Researcher: The target is a bacterial OmpA family protein: MSNLIEGPKTNESSNVFFDVGSSNINKKFKDILDDFFPRYIDILFTKYNNEIEEIRIEGHTSSEWNKNDDSLQAYFKNMSLSQERSKSVLEYCMLLNTMKPYREFLISKATANGLSYSHRIIENGKENFSKSRRVEFKIKTTAEAHINDILKAGGFDEA
The starting design is a 64-residue minibinder: MSKYVIAREYEEDGEVVFQIVIVDGDFELTLNITYKNKETARKIEKDLAEEAVELLGSDTEIIE
Where do they meet?

Modeller: The binder's third strand pairs with the target strand spanning Phe137 to Thr141, while its helix lies against the target's Phe36, Arg39, Tyr40, Ile43 and Tyr48. All structures and outcomes here are computed, not measured. Each candidate carries swaps in the binder and is compared with the parent sequence, the best design so far.

Researcher: Does Leu29Tyr with Leu55Ala weaken or strengthen binding?

Modeller: It weakens predicted binding. The binder's Leu29, on the third strand, nestles against target Phe29, Phe36 and Phe137, and its helical Leu55 against Asp35 and Phe36. A polar ring and a shortened side chain may disturb this oily patch, but no reliable complex emerges to inspect.

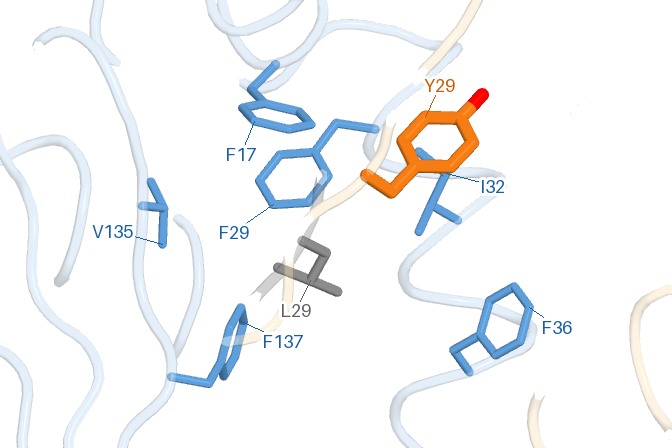
Leu29Tyr near target Phe29, Phe36 and Phe137, with the old side chain gray, the new orange and target residues blue. In every panel, a dashed line is a polar contact in that particular model; some don't hold up in repeat predictions, and the text doesn't count them.

Researcher: Would Leu29Asn with Asn37His be preferred over the parent sequence?

Modeller: No, the parent is expected to bind better. The candidate's placement is uncertain. The binder's loop residue Asn37 only grazes the target, so I suspect the polar amide replacing Leu29 among phenylalanines.

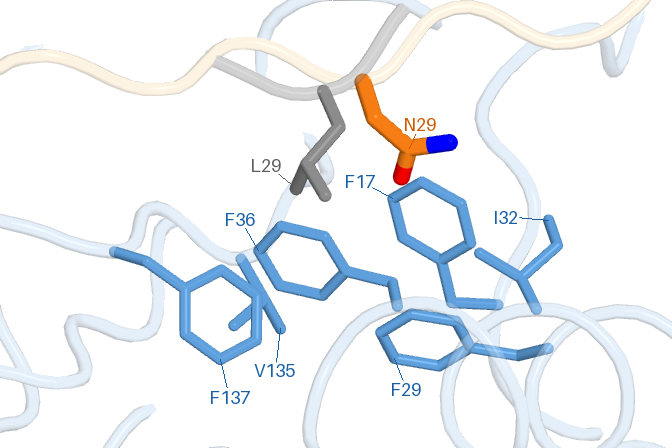
Leu29Asn beside target Phe29, Phe36 and Phe137.

Researcher: Claim: Asp47Trp with Leu55Gln makes a better binder. Agree or disagree?

Modeller: Disagree; it is predicted to bind worse, with no dependable docking. The binder's helical Asp47 forms a salt bridge with target Lys47 and a hydrogen bond with Tyr48. Tryptophan removes that charge, and glutamine makes position 55 polar; either could hurt.

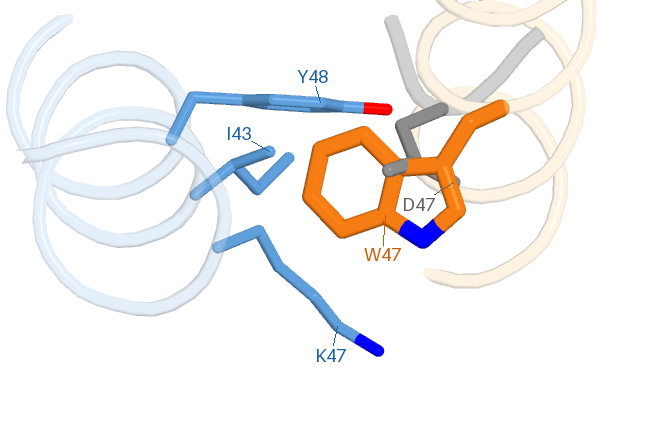
Asp47Trp with target Ile43, Lys47 and Tyr48.

Researcher: Do Asn37Asp and Leu48Tyr weaken or strengthen binding?

Modeller: They weaken it in the prediction. The binder's helical Leu48 rests against target Tyr40, where a larger ring might crowd, but the geometry is too uncertain to say.

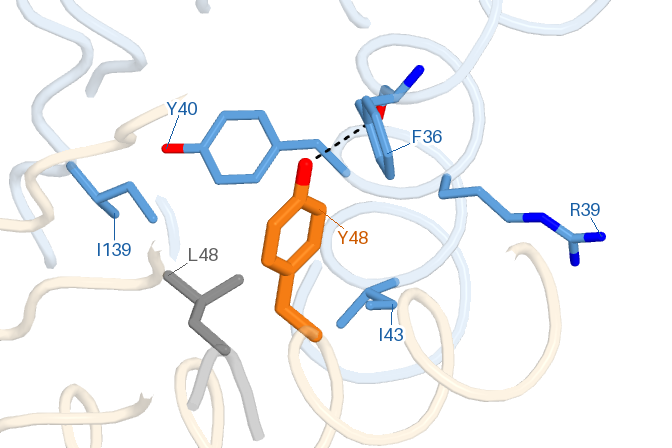
Leu48Tyr among target Phe36, Tyr40 and Ile43.

Researcher: Would Thr34Glu with Leu55Phe be preferred?

Modeller: Yes, its predicted binding is far better. On the binder's third strand, Glu34 keeps the backbone hydrogen bonds to target Ile139 and Thr141 and leans on Lys140 instead of Lys138; an acid plausibly suits those lysines. Binder Phe55 adds target Ile32 and Arg39 to leucine's contacts, suggesting fuller coverage of the helix. Their contributions cannot be separated, and both enter the parent sequence.

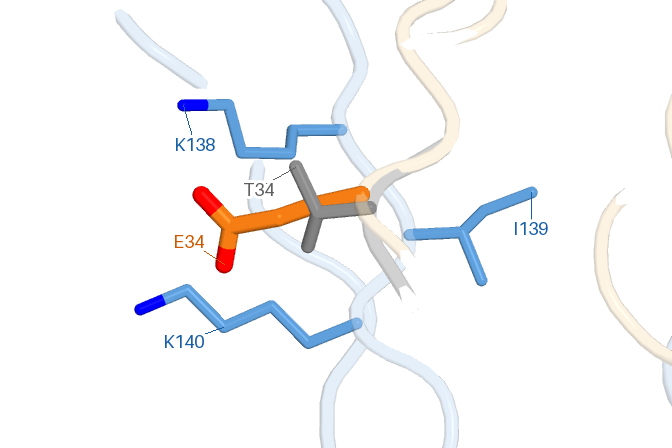
Thr34Glu alongside target Lys138, Ile139 and Lys140.

Researcher: Claim: Asp26Glu with Glu51Gln improves on that parent. Agree?

Modeller: Agree, it is modelled to bind better, and both swaps stay. In the binder's helix, Gln51 trades a salt bridge with target Arg39 for a hydrogen bond, still touching Arg39 and Ile43. Binder loop position 26 skims target Val16 either way. Binder Glu12 regains a salt bridge to target Lys138, and Asp47 settles against target Tyr48. A neutral amide may suit a partly oily spot, though neither swap is isolated.

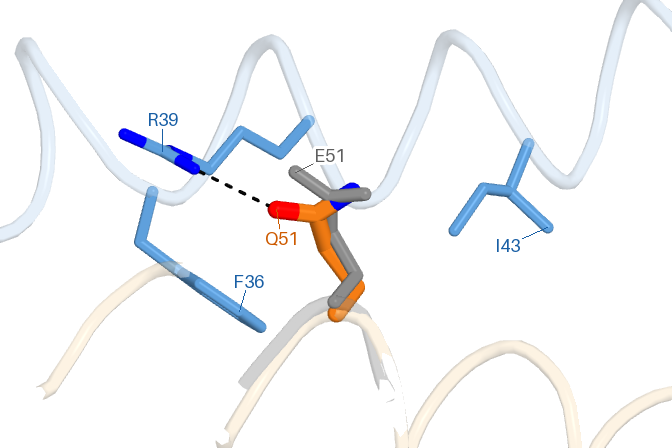
Glu51Gln near target Phe36, Arg39 and Ile43.

Researcher: Do Leu29Phe, Lys36Pro and Leu48Ile weaken or strengthen binding?

Modeller: They greatly weaken predicted binding. Binder Phe29 reaches target Phe17, Phe29 and Val135 but leaves Phe36. Proline in the binder's loop loses a salt bridge to target Glu53 and a backbone hydrogen bond to Thr141, while binder Ile48 loses target Ile43. Those losses may outweigh the ring's new contacts.

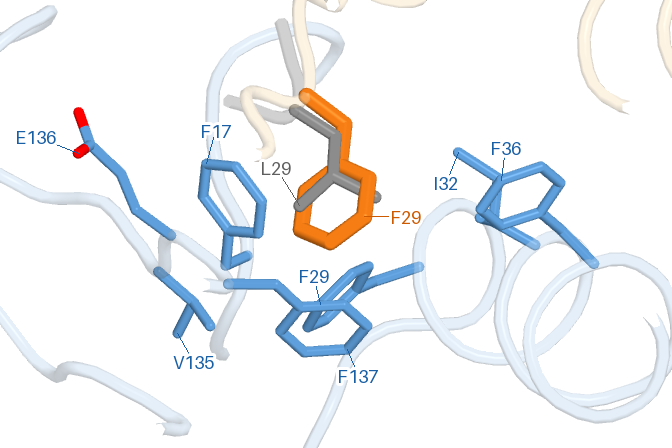
Leu29Phe among target Phe17, Phe29, Phe36 and Phe137.

Researcher: Would Leu29Ile with Val53Glu be preferred?

Modeller: No, the parent is expected to bind far better, and the candidate finds no trustworthy position. Isoleucine changes the shape facing target Phe36 and Phe137. The binder's helical Val53 has no lasting target contact, so a charge there might act through the binder's fold.

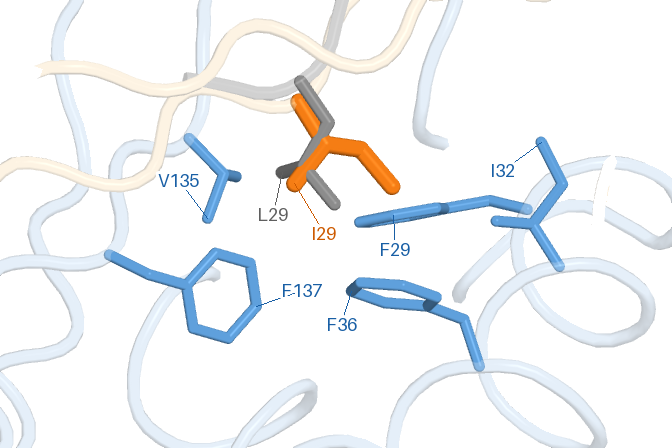
Leu29Ile with target Phe29, Phe36 and Phe137.

Researcher: Claim: Leu29Ile with Lys43Arg beats the parent. Agree?

Modeller: Disagree; predicted binding is worse. Binder Ile29 keeps target Phe36 and Phe137 and adds Ile32, which binder Phe55 loses. In the binder's helix, Arg43 keeps target Tyr48 and adds a salt bridge to Glu51. These contacts don't clearly explain the decline, but the retained complex suggests Val53Glu contributed to the previous, larger drop.

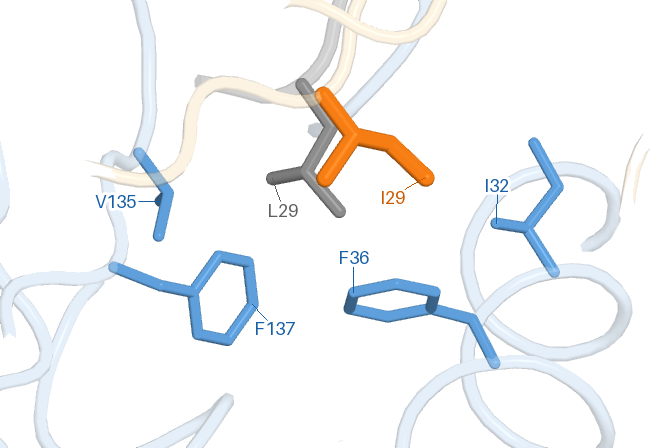
Leu29Ile beside target Ile32, Phe36 and Phe137.

Researcher: Does Asn32Met with Ile44Asn weaken or strengthen binding?

Modeller: It sharply weakens predicted binding, leaving the arrangement unresolved. The binder's Asn32 sits in the paired strand and hydrogen bonds to target Glu136; its helical Ile44 lies against target Tyr48. Methionine lacks the polar amide and asparagine the oily bulk, so both are plausible causes.

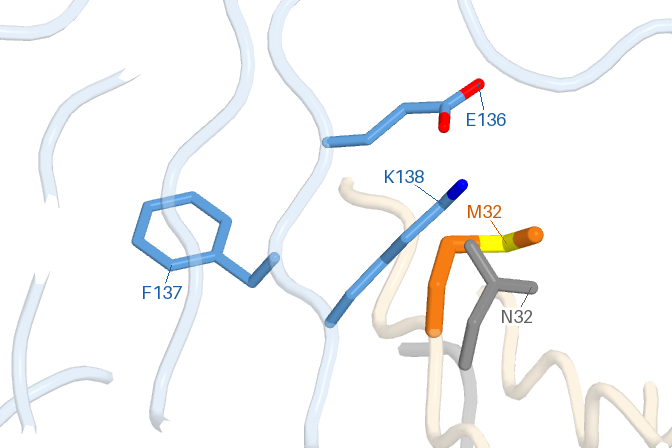
Asn32Met opposite target Glu136, Phe137 and Lys138.

Researcher: Would Phe27Tyr with Tyr35Phe be preferred?

Modeller: No, the computed comparison favors the parent. On the binder's third strand, Tyr27 keeps target Phe17 and Ile32 and gains Val16 and Lys28, but loses Phe29. Binder loop residue Phe35 moves closer to target Thr141, while salt bridges to target Lys138 and Glu53 disappear. The added hydroxyl may fit poorly among the aromatic rings.

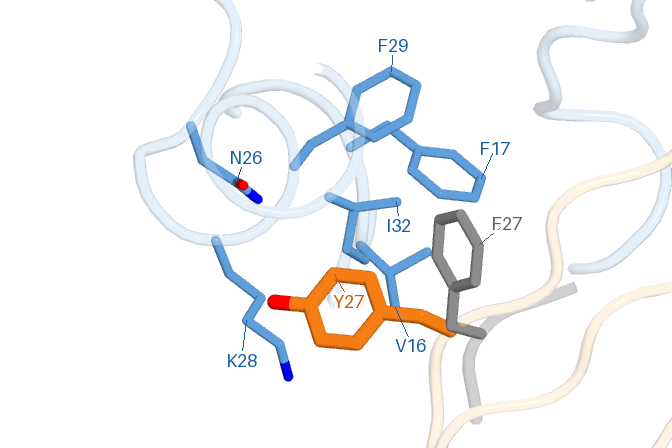
Phe27Tyr near target Phe17, Lys28, Phe29 and Ile32.

Researcher: Claim: Thr30Pro, Lys43Arg and Lys46Asp make a better binder. Agree?

Modeller: Disagree; it is predicted to bind far worse. Binder Pro30 retains a backbone hydrogen bond to target Phe137, but neighboring Leu29 loses target Phe36. Binder Arg43 again pairs with target Glu51, and helix position 46 stays out of contact. Proline, rigid and lacking a backbone NH, may strain the strand.

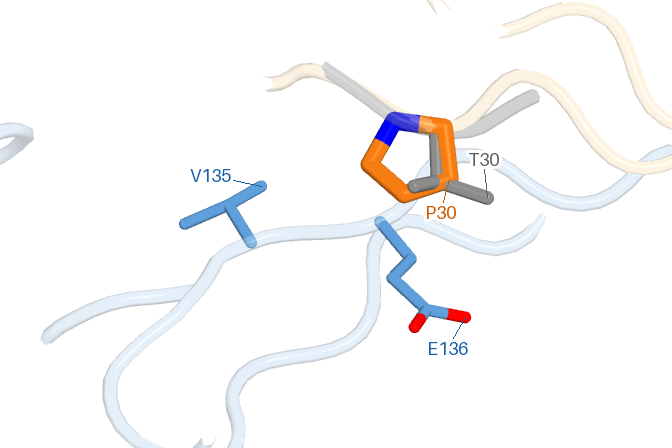
Thr30Pro next to target Val135 and Glu136.

Researcher: Do Glu28Arg and Asn37Ile weaken or strengthen binding?

Modeller: They weaken modelled binding. On the binder's third strand, Arg28 presses against target Lys131, which glutamate only brushed, so repulsion is plausible. Binder Ile37 loses asparagine's faint contact with target Thr141 and Thr142.

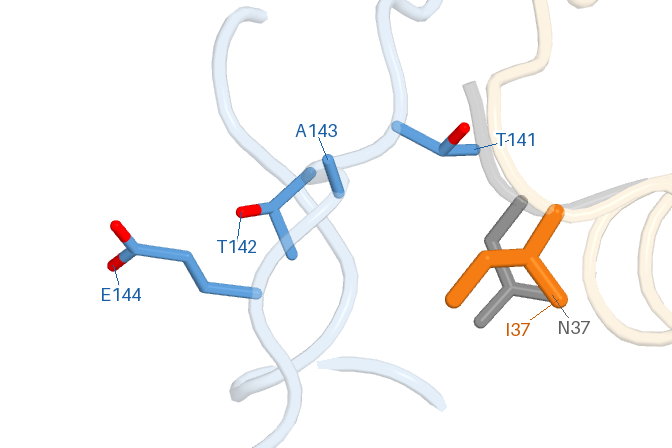
Asn37Ile near target Thr141, Thr142 and Ala143.

Researcher: Would Glu34Ile with Lys36Tyr be preferred?

Modeller: No, the parent should bind better by prediction. Binder Ile34 shifts from target Lys140 to Lys138, and binder Tyr36 cannot form the salt bridge to target Glu53. Their backbone hydrogen bonds survive, pointing to lost charge complementarity as a possible cause.

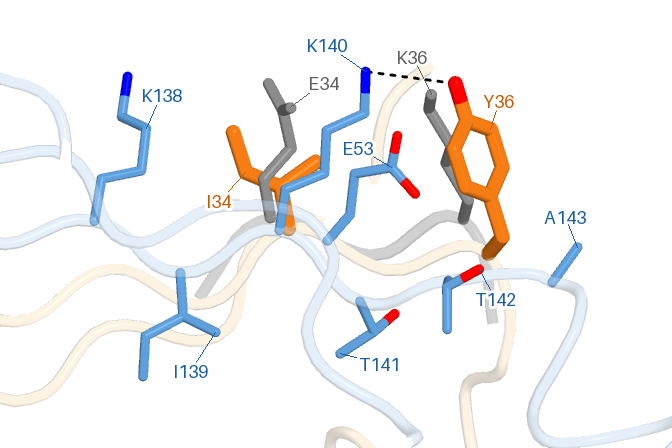
Glu34Ile and Lys36Tyr with target Glu53, Lys138, Lys140 and Thr141.

Researcher: Claim: Ile22Thr with Phe55Ala improves binding. Agree?

Modeller: Disagree; expected binding is far worse, with no credible complex. The binder's Ile22, on its second strand, and Phe55 both cover target Phe36. Smaller side chains probably strip away that hydrophobic cover.

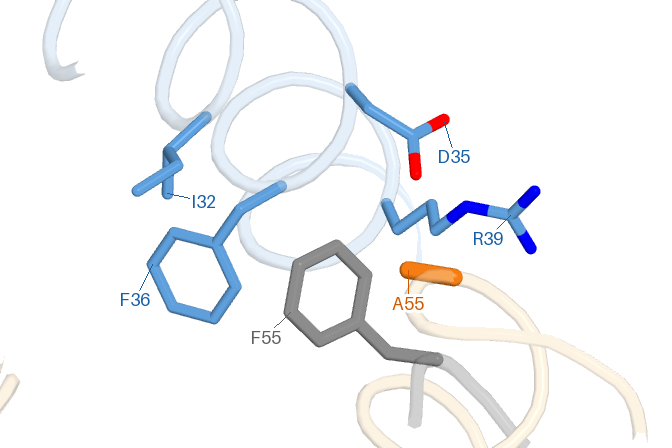
Phe55Ala facing target Ile32, Asp35, Phe36 and Arg39.

Researcher: Do Glu39Lys, Thr40Leu and Glu54Lys weaken or strengthen binding?

Modeller: They strengthen predicted binding, and all three are kept. In the binder's helix, Leu40 gives up threonine's hydrogen bond to target Glu51 but packs against Tyr48, Glu51 and Thr141. Binder Lys39 makes no persistent contact, and Lys54 only grazes target Arg39. Broader packing may explain the gain despite lost salt bridges to target Lys138 and Glu53, though the charge reversals could contribute.

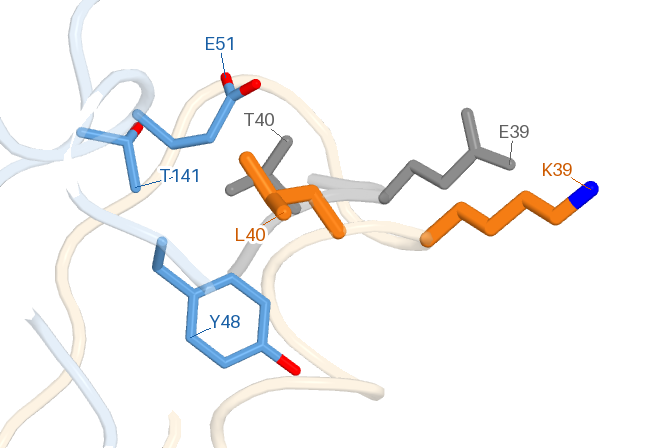
Thr40Leu and Glu39Lys with target Tyr48, Glu51 and Thr141.

Researcher: Which design is best overall?

Modeller: That one, combining Asp26Glu, Thr34Glu, Glu39Lys, Thr40Leu, Glu51Gln, Glu54Lys and Leu55Phe. Its interface is confidently modelled, and it is predicted to bind far better than the start.
Its sequence is: MSKYVIAREYEEDGEVVFQIVIVDGEFELTLNIEYKNKKLARKIEKDLAEQAVKFLGSDTEIIE

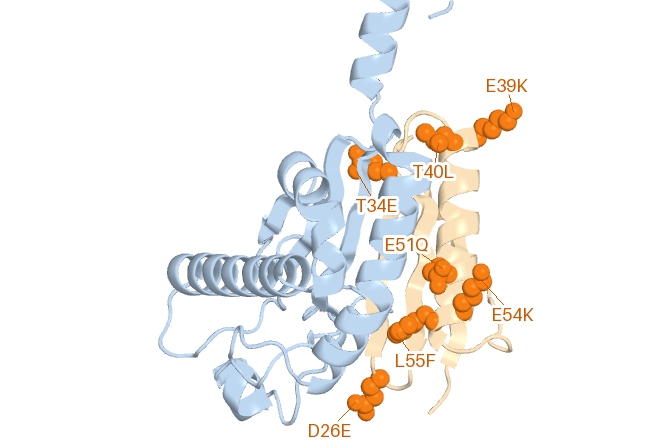
The final complex, target pale blue and binder pale orange, with side chains that differ from the start as orange spheres.

Researcher: What does this target want from a binder?

Modeller: The predictions favor a strand, binder positions 30 to 34, paired with target Phe137, Ile139 and Thr141. Beside it, binder Ile22, Phe27, Leu29, Leu31 and Phe55 cover the hydrophobic patch around target Phe36, while Leu40, Ile44 and Leu48 meet the target's Tyr48, Tyr40 and Ile43. Polar partners complete the fit: binder Asp24 with target Lys28, Asn32 with Glu136, Glu34 with Lys138, Asp47 with Lys47, and Gln51 with Arg39.

They disfavor candidates that replace binder Leu29, shrink or polarize the hydrophobic contacts, put proline in the paired strand, or bring positive charge against target Lys131. Because the swaps come in groups, each preference remains an inference.